Researcher: The target is the ATP-binding region ATPase domain protein from Isoptericola: MTLLEAAPPAELTEVEAWTVCGVDDVAHVRARLEDALAAAPGGRVLDAKARDRIILVASELATNAVRHGSQPVTLRLLGHGSTFVVDVVDHRPDAPPVVGTAGAGTGGFGLILAARAAKGLGWFRAQGAKHVWAQFA

The starting antibody Fv, numbered sequentially along each chain, is: VH: QVQLQESGPGLVKPSETLSLTCAVSGYSISSDDSWGWIRQPPGKGLEWIGSINDSEVTYYNPSLKSRVTISVDTSKNQFSLKLSSVTAADTAVYYCAGIDDDILEFLNWGQGTLVTVSS VL: QSVLTQPPSVSAAPGQKVTISCSGSSSNIRYGFVSWYQQLPGTAPKLLIYDDDERLSGIPDRFSGSKSGTSATLGITGLQTGDEADYYCGTSDGSANVVFGGGTKLEIK

Predicted starting complex, target first:
């Protein structure tokens, strides 16, 4: 599977961002992402299923960036109204995202899960970094 | 409308390769379609064997992975399953199924074909 | 053997309701996509519920799905004798990592 090379919608603003130093950090970042979604104005419109899907996709993209990209890796939550984008930044811009698979409990349905759960999915290069992003609502 | 039908030998000897074909009618298949194989030993539950997605990437049940090959032949409007080195434990009803593009679950199923592995 | 646990059987009279549970883990139930299939005797499975709680078009609204934590539930109200079947939960990410529960036989008195 090859993702669309495009930037996410321009009207979104960064709600919060977190550094992901390794696969062990992904679980900690899930809790922080959940809190950020609950605090964001549009996040209260999301039901639990929608929030869990955003968290899961963020976890998969972050795990992929840690495993296949280059540090530093940053998970960003962007928002406007009820629209959210998860944007995962790594520093290997010359390697387009690839479909990964992983077993239970290791973070991994990969890009298949992202494509199923998200309204939009893409990637782009900026300022020496690679962004892989998923849009919700 | 869309119909799937499994075909292949009903009896396979141990150590040989089980080979099944699923013929699709009422729909012209392409590499953008997704398909799967599921089996059910007599009197037991469902077991996913593997799938092939809209980019022809295959995914296999880890317990079967080294023995499974799934492929699509669009010119024949068919997809197929090969399971190598079979044993009596591979005796089951084998189902082919289509994965719906929007639902992403097994929506259209064949009627199933019993394959017995016996000497 | 199955990572998704279902009761082996449930029973009820016509007109009553039942629930069928499916217990799993965070990786398959909470964060996965839950589906439910009906298998009438001698037939192929039939999809009822997908995406945890969405009824497939044509499925009566007396069938419902829900998910809480690491457990999923199929609810059937207004039971009819034609509902006697085996019911399977499944988890997937579309075309990969598919796991089925062991199945639950629904018996109608």
């Amino acid at each position: 599977m090859t993702l669309l090379e495009a930037a996410p919608p321009a009207e979104l603003t960064e709600v919060e961002a977190w550094t992901v130093c390794g696969v062990d950090d992904v679980a900690h970042v899930r809790a922080r992402l959940e809190d950020a979604l609950a605090a964001a104005p549009g996040g209260r419109v999301l039901d639990a299923k929608a929030r869990d899907r955003i968290i899961l996709v963020a976890s998969e993209l972050a795990t992929n960036a840690v495993r296949h990209g280059s540090q530093p890796v940053t998970l960003r939550l962007l928002g406007h109204g009820s629209t959210f984008v998860v944007d995962v930044v790594d520093h290997r811009p010359d390697a387009p995202p690839v479909v990964g698979t992983a077993g239970a409990g290791t973070g991994g349905f990969g890009l298949i899960l992202a494509a199923r759960a998200a309204k939009g999915l893409g990637w782009f290069r900026a300022q020496g970094a690679k962004h892989v992003w998923a849009q919700f609502a | 409308q869309v119909q799937l039908q499994e075909s292949g030998p009903g009896l396979v000897k141990p150590s040989e390769t089980l080979s099944l074909t699923c013929a699709v009618s009422g729909y012209s298949i392409s590499s953008d379609d997704s398909w799967g194989w599921i089996r059910q030993p007599p009197g037991k539950g469902l077991e996913w064997i593997g799938s092939i997605n809209d980019s022809e990437v295959t995914y296999y049940n880890p317990s079967l992975k080294s023995r499974v090959t799934i492929s699509v032949d669009t010119s024949k409007n068919q997809f197929s399953l090969k399971l190598s080195s079979v044993t009596a434990a591979d005796t089951a009803v084998y189902y082919c199924a289509g994965i719906d593009d929007d639902i992403l679950e097994f929506l259209n199923w064949g009627q199933g074909t019993l394959v017995t592995v016996s000497s | 053997q199955s990572v998704l646990t279902q009761p082996p059987s449930v029973s009820a009279a016509p007109g009553q309701k039942v629930t069928i549970s499916c217990s799993g883990s965070s990786s398959n139930i909470r964060y996965g996509f839950v589906s439910w299939y009906q298998q009438l005797p001698g037939t192929a499975p039939k999809l009822l519920i997908y995406d945890d709680d969405e009824r497939l078009s044509g499925i009566p609204d007396r069938f419902s799905g829900s998910k809480s934590g690491t457990s999923a539930t199929l609810g059937i109200t207004g039971l009819q004798t034609g509902d006697e079947a085996d019911y399977y939960c499944g988890t997937s990410d579309g075309s990969a990592n598919v796991v089925f529960g062991g199945g639950t036989k629904l018996e109608i008195k």

All structures and binding effects here are computational predictions, with no experimental measurements behind them.

What happens with light-chain F33Q and G94E together?

Modeller: This mutant is expected to reduce affinity, so the starting design remains the reference. There, light-chain Phe33 in CDR-L1 rests against target Arg53, Leu113, Arg116 and Ala117, while Gly94 in CDR-L3 just grazes Arg116. The mutant cannot be placed reliably. Polar glutamine may suit that helical surface less than an aromatic ring, but the glutamate could also be responsible.

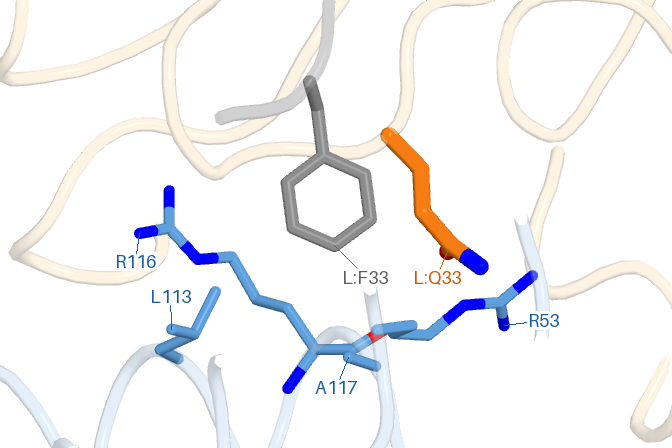
Light-chain F33Q near target Arg53, Leu113, Arg116 and Ala117, with the old side chain gray, the new one orange and target residues blue. Each close-up shows one of several predicted models, with close polar atoms joined by dashes; the description keeps to bonds found in a majority of the models.

Researcher: And light-chain D51N?

Modeller: It is expected to reduce affinity and is dropped. Light-chain Asp51 in CDR-L2 forms salt bridges with target Lys49 and Arg53, plus a backbone hydrogen bond to Lys49. With asparagine, the binding position is uncertain. Since the shape is similar, the missing negative charge is the likely cause.

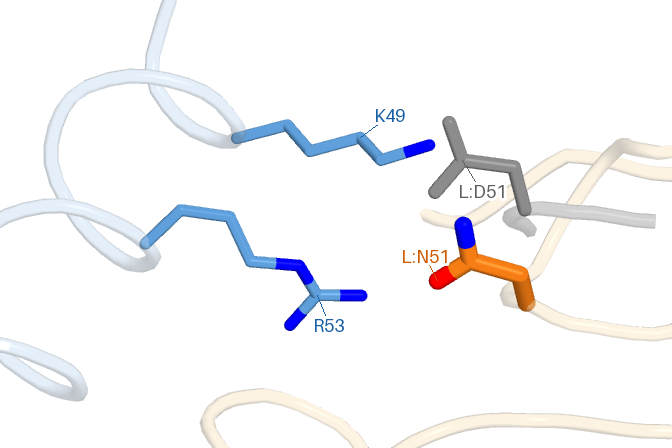
Light-chain D51N beside target Lys49 and Arg53.

Researcher: What about the same exchange in CDR-L3, light-chain D93N?

Modeller: Affinity is expected to stay about the same, and the reference is unchanged. Aspartate and asparagine both lie against target Phe109. That contact involves no salt bridge, which may be why the charge is dispensable here.

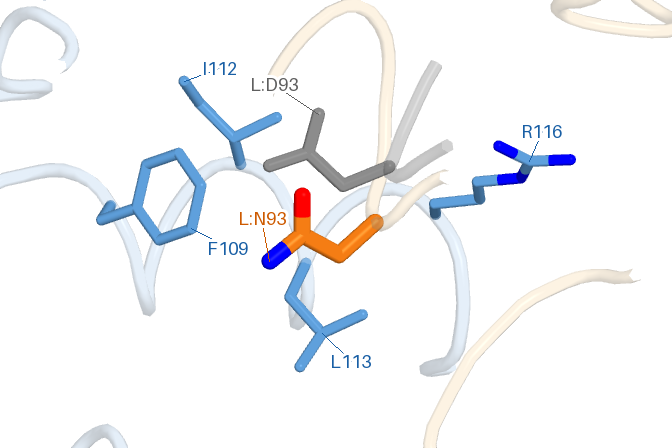
Light-chain D93N with target Phe109, Ile112, Leu113 and Arg116.

Researcher: How does heavy-chain E56R fare?

Modeller: No appreciable change in affinity is expected, so it is not kept. Neither glutamate nor arginine at this CDR-H2 position makes lasting contact with the target, so the charge reversal presumably has little to act on.

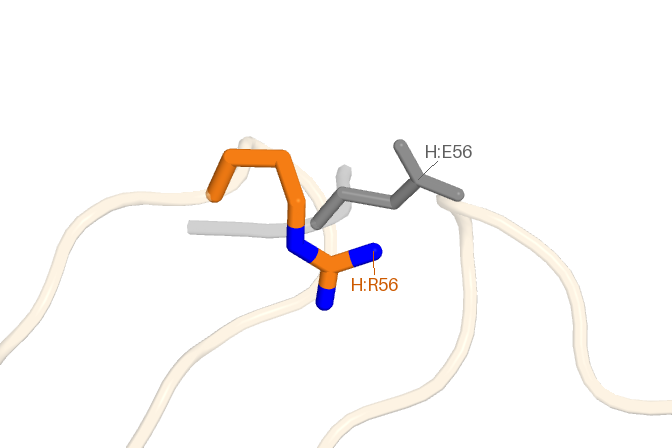
Heavy-chain E56R, with no target residue close enough to be drawn.

Researcher: What do light-chain S92R and A96G do?

Modeller: Together they are expected to enhance affinity, and this mutant becomes the reference. In CDR-L3, Ser92 hydrogen-bonds to target Arg116, whereas Arg92 lies against target Phe109. Light-chain Ala96 has no stable contact, and Gly96 brushes Phe109. The antibody also shifts, bringing heavy-chain Val57 against Ala102 in a target loop. Arginine's long chain and flat, charged end can suit an aromatic ring, though this comparison cannot separate the edits.

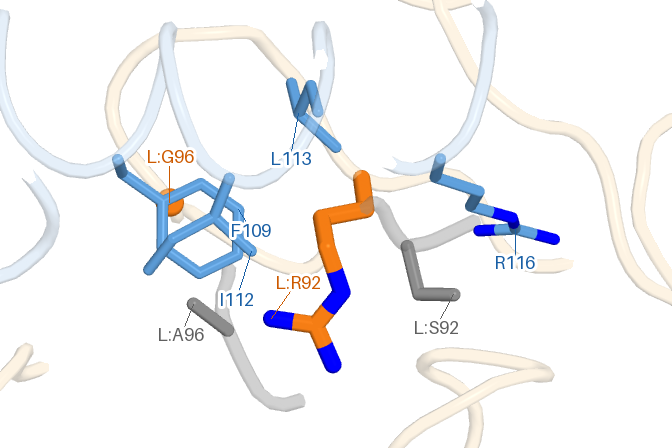
Light-chain S92R and A96G with target Phe109, Ile112, Leu113 and Arg116.

Researcher: What about heavy-chain D102W with light-chain D51Y?

Modeller: The pair is expected to reduce affinity sharply and is discarded. No dependable complex emerges. Heavy-chain Asp102 in CDR-H3 has no persistent target contact in the reference, but light-chain Asp51 pairs with target Lys49 and Arg53. Tyrosine removes that charge, as asparagine does, and the bulk of either new ring may add to the cost.

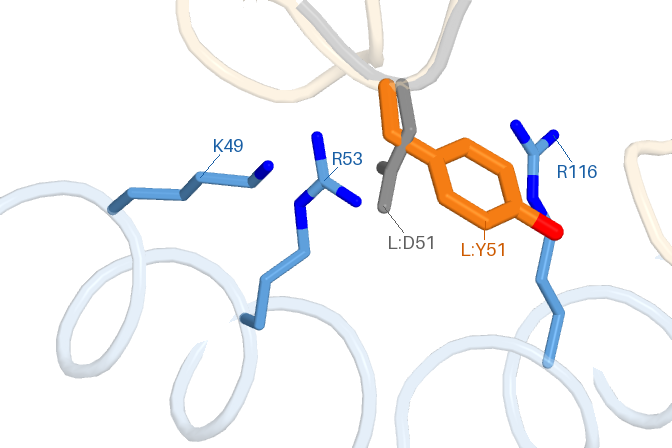
Light-chain D51Y, overlaid on the earlier design's pose, with target Lys49, Arg53 and Arg116.

Researcher: And light-chain F33H alone?

Modeller: Histidine is expected to reduce affinity greatly, so phenylalanine stays. In the current reference, light-chain Phe33 nestles among target Arg53, Leu56, Leu113 and Arg116. The mutant has no well-defined placement. A smaller, more polar ring probably serves the leucines and the arginines' hydrocarbon stems poorly.

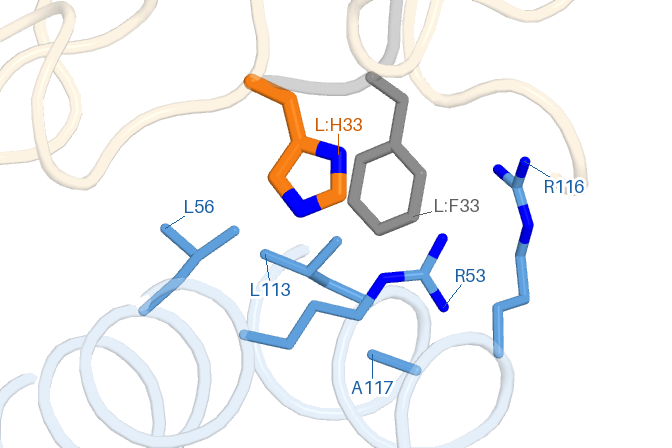
Light-chain F33H among target Arg53, Leu56, Leu113, Arg116 and Ala117.

Researcher: How about light-chain R30Y with F33M?

Modeller: These are expected to reduce affinity substantially, and neither is kept. Light-chain Arg30 in CDR-L1 forms salt bridges with target Glu34 and Asp52, which tyrosine cannot reproduce. Methionine keeps light-chain position 33 hydrophobic but lacks the flat ring that meets the target leucines. Either loss could matter, and the mutant's placement is too uncertain to show new contacts.

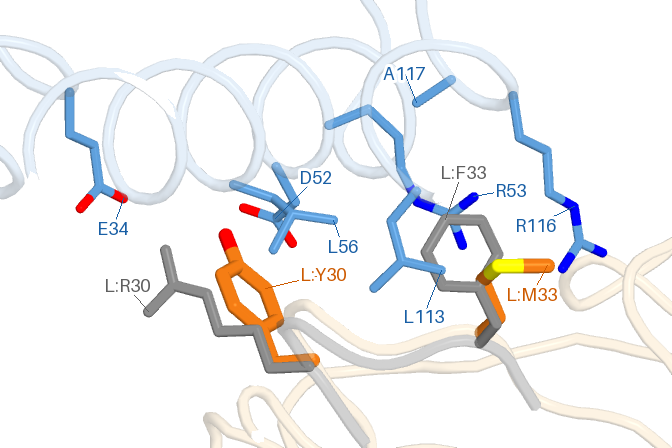
Light-chain R30Y and F33M, overlaid on the earlier design's pose, with target Glu34, Asp52, Arg53, Leu56, Leu113, Arg116 and Ala117.

Researcher: What comes of light-chain R30L and G94L?

Modeller: This combination is expected to reduce affinity steeply, and the reference stands. Again the complex is unresolved. Leucine removes light-chain Arg30's charge pairing with target Glu34 and Asp52. Light-chain Gly94 skims target Glu60, Phe109, Gly110 and Leu113, so a leucine there might crowd the surface. Their separate effects are unknown.

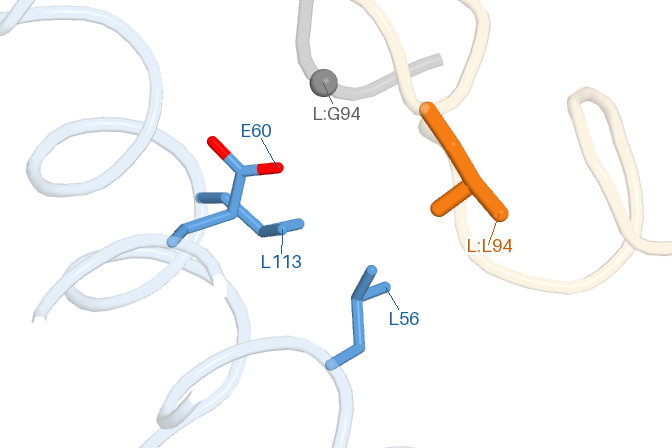
Light-chain G94L near target Leu56, Glu60 and Leu113.

Researcher: What does heavy-chain L104F do?

Modeller: It is expected to enhance affinity, giving a new reference. Leu104 in CDR-H3 contacts target Ile112 and Arg116, and phenylalanine keeps those while also reaching target Phe109. Heavy-chain Tyr59 gains contact with target Gly103. Meanwhile target Arg116 loses its salt bridge to heavy-chain Glu105 and its contact with light-chain Phe33. Fuller coverage of the hydrophobic patch seems to outweigh those losses.

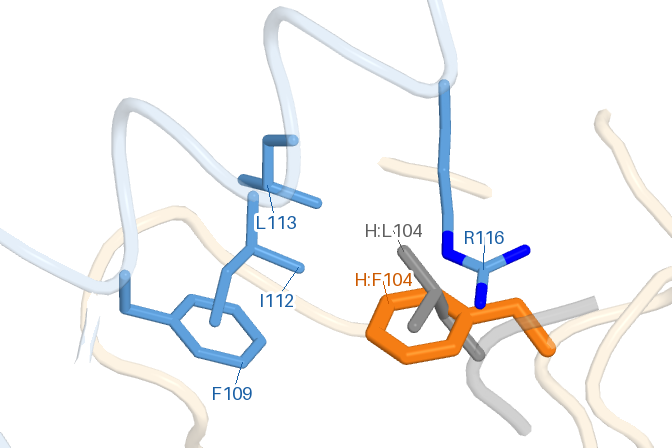
Heavy-chain L104F with target Phe109, Ile112, Leu113 and Arg116.

Researcher: And putting the serine back, with light-chain R92S?

Modeller: The reversal is expected to reduce affinity, so arginine stays. The antibody shifts, and target Arg116 regains its hydrogen bond with light-chain Ser92, its salt bridge with heavy-chain Glu105 and its contact with light-chain Phe33. However, target Phe109 loses light-chain Arg92 and heavy-chain Tyr59 and Phe104, and Tyr59 also leaves target Gly103. This isolates a benefit from Arg92 and suggests that enclosing Phe109 is worth more than those Arg116 contacts.

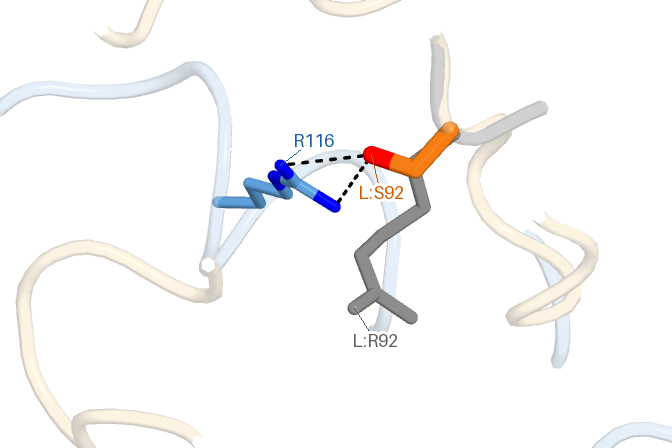
Light-chain R92S near target Arg116, with the old binder overlaid on the new pose.

Researcher: What about heavy-chain D102E with light-chain G96A?

Modeller: Together these are expected to reduce affinity, and both are set aside. Heavy-chain Asp102 now grazes target Arg116, while glutamate makes no consistent contact. Light-chain Ala96 meets target Phe109 more fully than glycine does, but heavy-chain Tyr59 loses target Gly103. These small changes don't clearly explain the result or single out either edit.

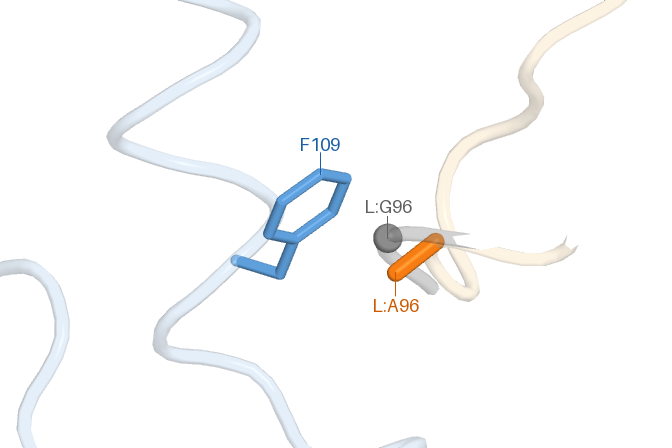
Light-chain G96A beside target Phe109.

Researcher: How do light-chain D52Q and G94Y fare?

Modeller: They are expected to reduce affinity markedly and are not carried forward. Light-chain Asp52 in CDR-L2 lies against target Lys49 and forms a salt bridge with target Arg53, which neutral glutamine cannot do. Tyrosine adds a large ring where light-chain Gly94 brushes target Phe109, Gly110 and Leu113. Lost charge or crowding could be responsible, but the mutant has no trustworthy placement to tell us.

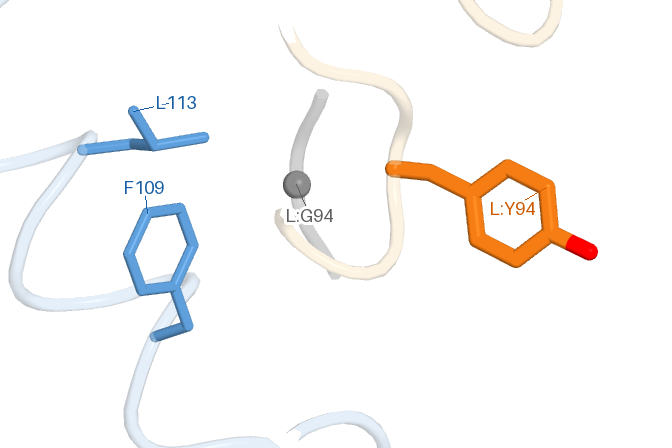
Light-chain G94Y, overlaid on the earlier design's pose, with target Phe109 and Leu113.

Researcher: And light-chain N28L with G94N?

Modeller: This pair is expected to enhance affinity and becomes the reference. Light-chain position 28 in CDR-L1 has no sustained target contact with either side chain. Light-chain Asn94 only brushes target Phe109, whereas glycine also skims Gly110 and Leu113. The contacts don't explain the gain, and neither edit can take the credit alone. Position 94 can evidently accommodate a modest side chain.

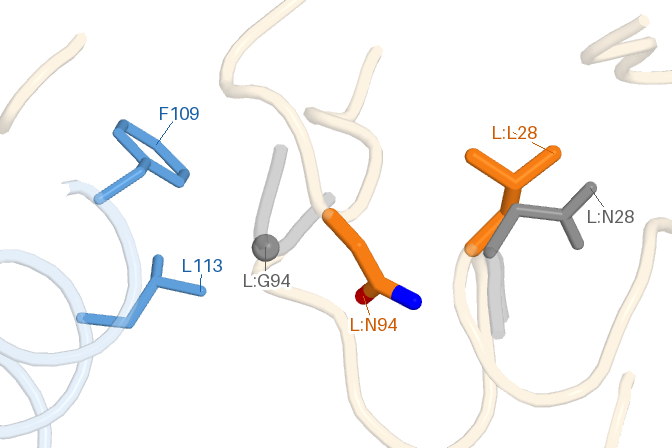
Light-chain G94N and N28L, with target Phe109 and Leu113.

Researcher: Which design is best overall?

Modeller: That last mutant, which carries heavy-chain L104F and light-chain N28L, S92R, G94N and A96G. These edits are expected to enhance affinity greatly over the start, though the predicted interface is only moderately confident.

Its sequence is: VH: QVQLQESGPGLVKPSETLSLTCAVSGYSISSDDSWGWIRQPPGKGLEWIGSINDSEVTYYNPSLKSRVTISVDTSKNQFSLKLSSVTAADTAVYYCAGIDDDIFEFLNWGQGTLVTVSS VL: QSVLTQPPSVSAAPGQKVTISCSGSSSLIRYGFVSWYQQLPGTAPKLLIYDDDERLSGIPDRFSGSKSGTSATLGITGLQTGDEADYYCGTRDNSGNVVFGGGTKLEIK

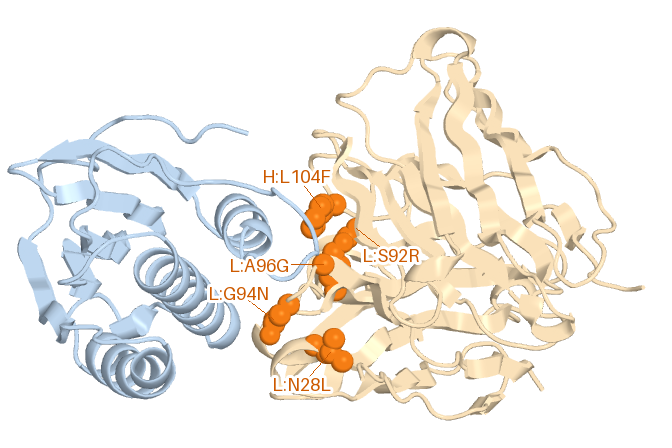
The whole final complex, with the target pale blue, the binder pale orange and side chains that differ from the start as orange spheres.

Researcher: So what does this target want from a binder?

Modeller: The predictions favor complementary charges alongside close hydrophobic contact. Target Lys49 and Arg53 are met by light-chain Asp51, Asp52 and Asp53, with the clearest evidence for keeping Asp51 acidic. Target Glu34 and Asp52 pair with a positive side chain, light-chain Arg30, although it is only ever replaced alongside another edit.

Light-chain position 33 favors phenylalanine, set against target Arg53, Leu113, Arg116 and Ala117. Around target Phe109, the preference is for an aromatic ring at heavy-chain 104 and arginine at light-chain 92, with heavy-chain Tyr59 alongside, even at the cost of some polar contacts to target Arg116.

The predictions argue against neutralizing the charged anchors or replacing light-chain Phe33, even with histidine. Glutamate, leucine and tyrosine at light-chain 94 warrant caution, but each comes with another edit that could explain the loss. Changing the charge at light-chain 93 or heavy-chain 56 offers little predicted benefit.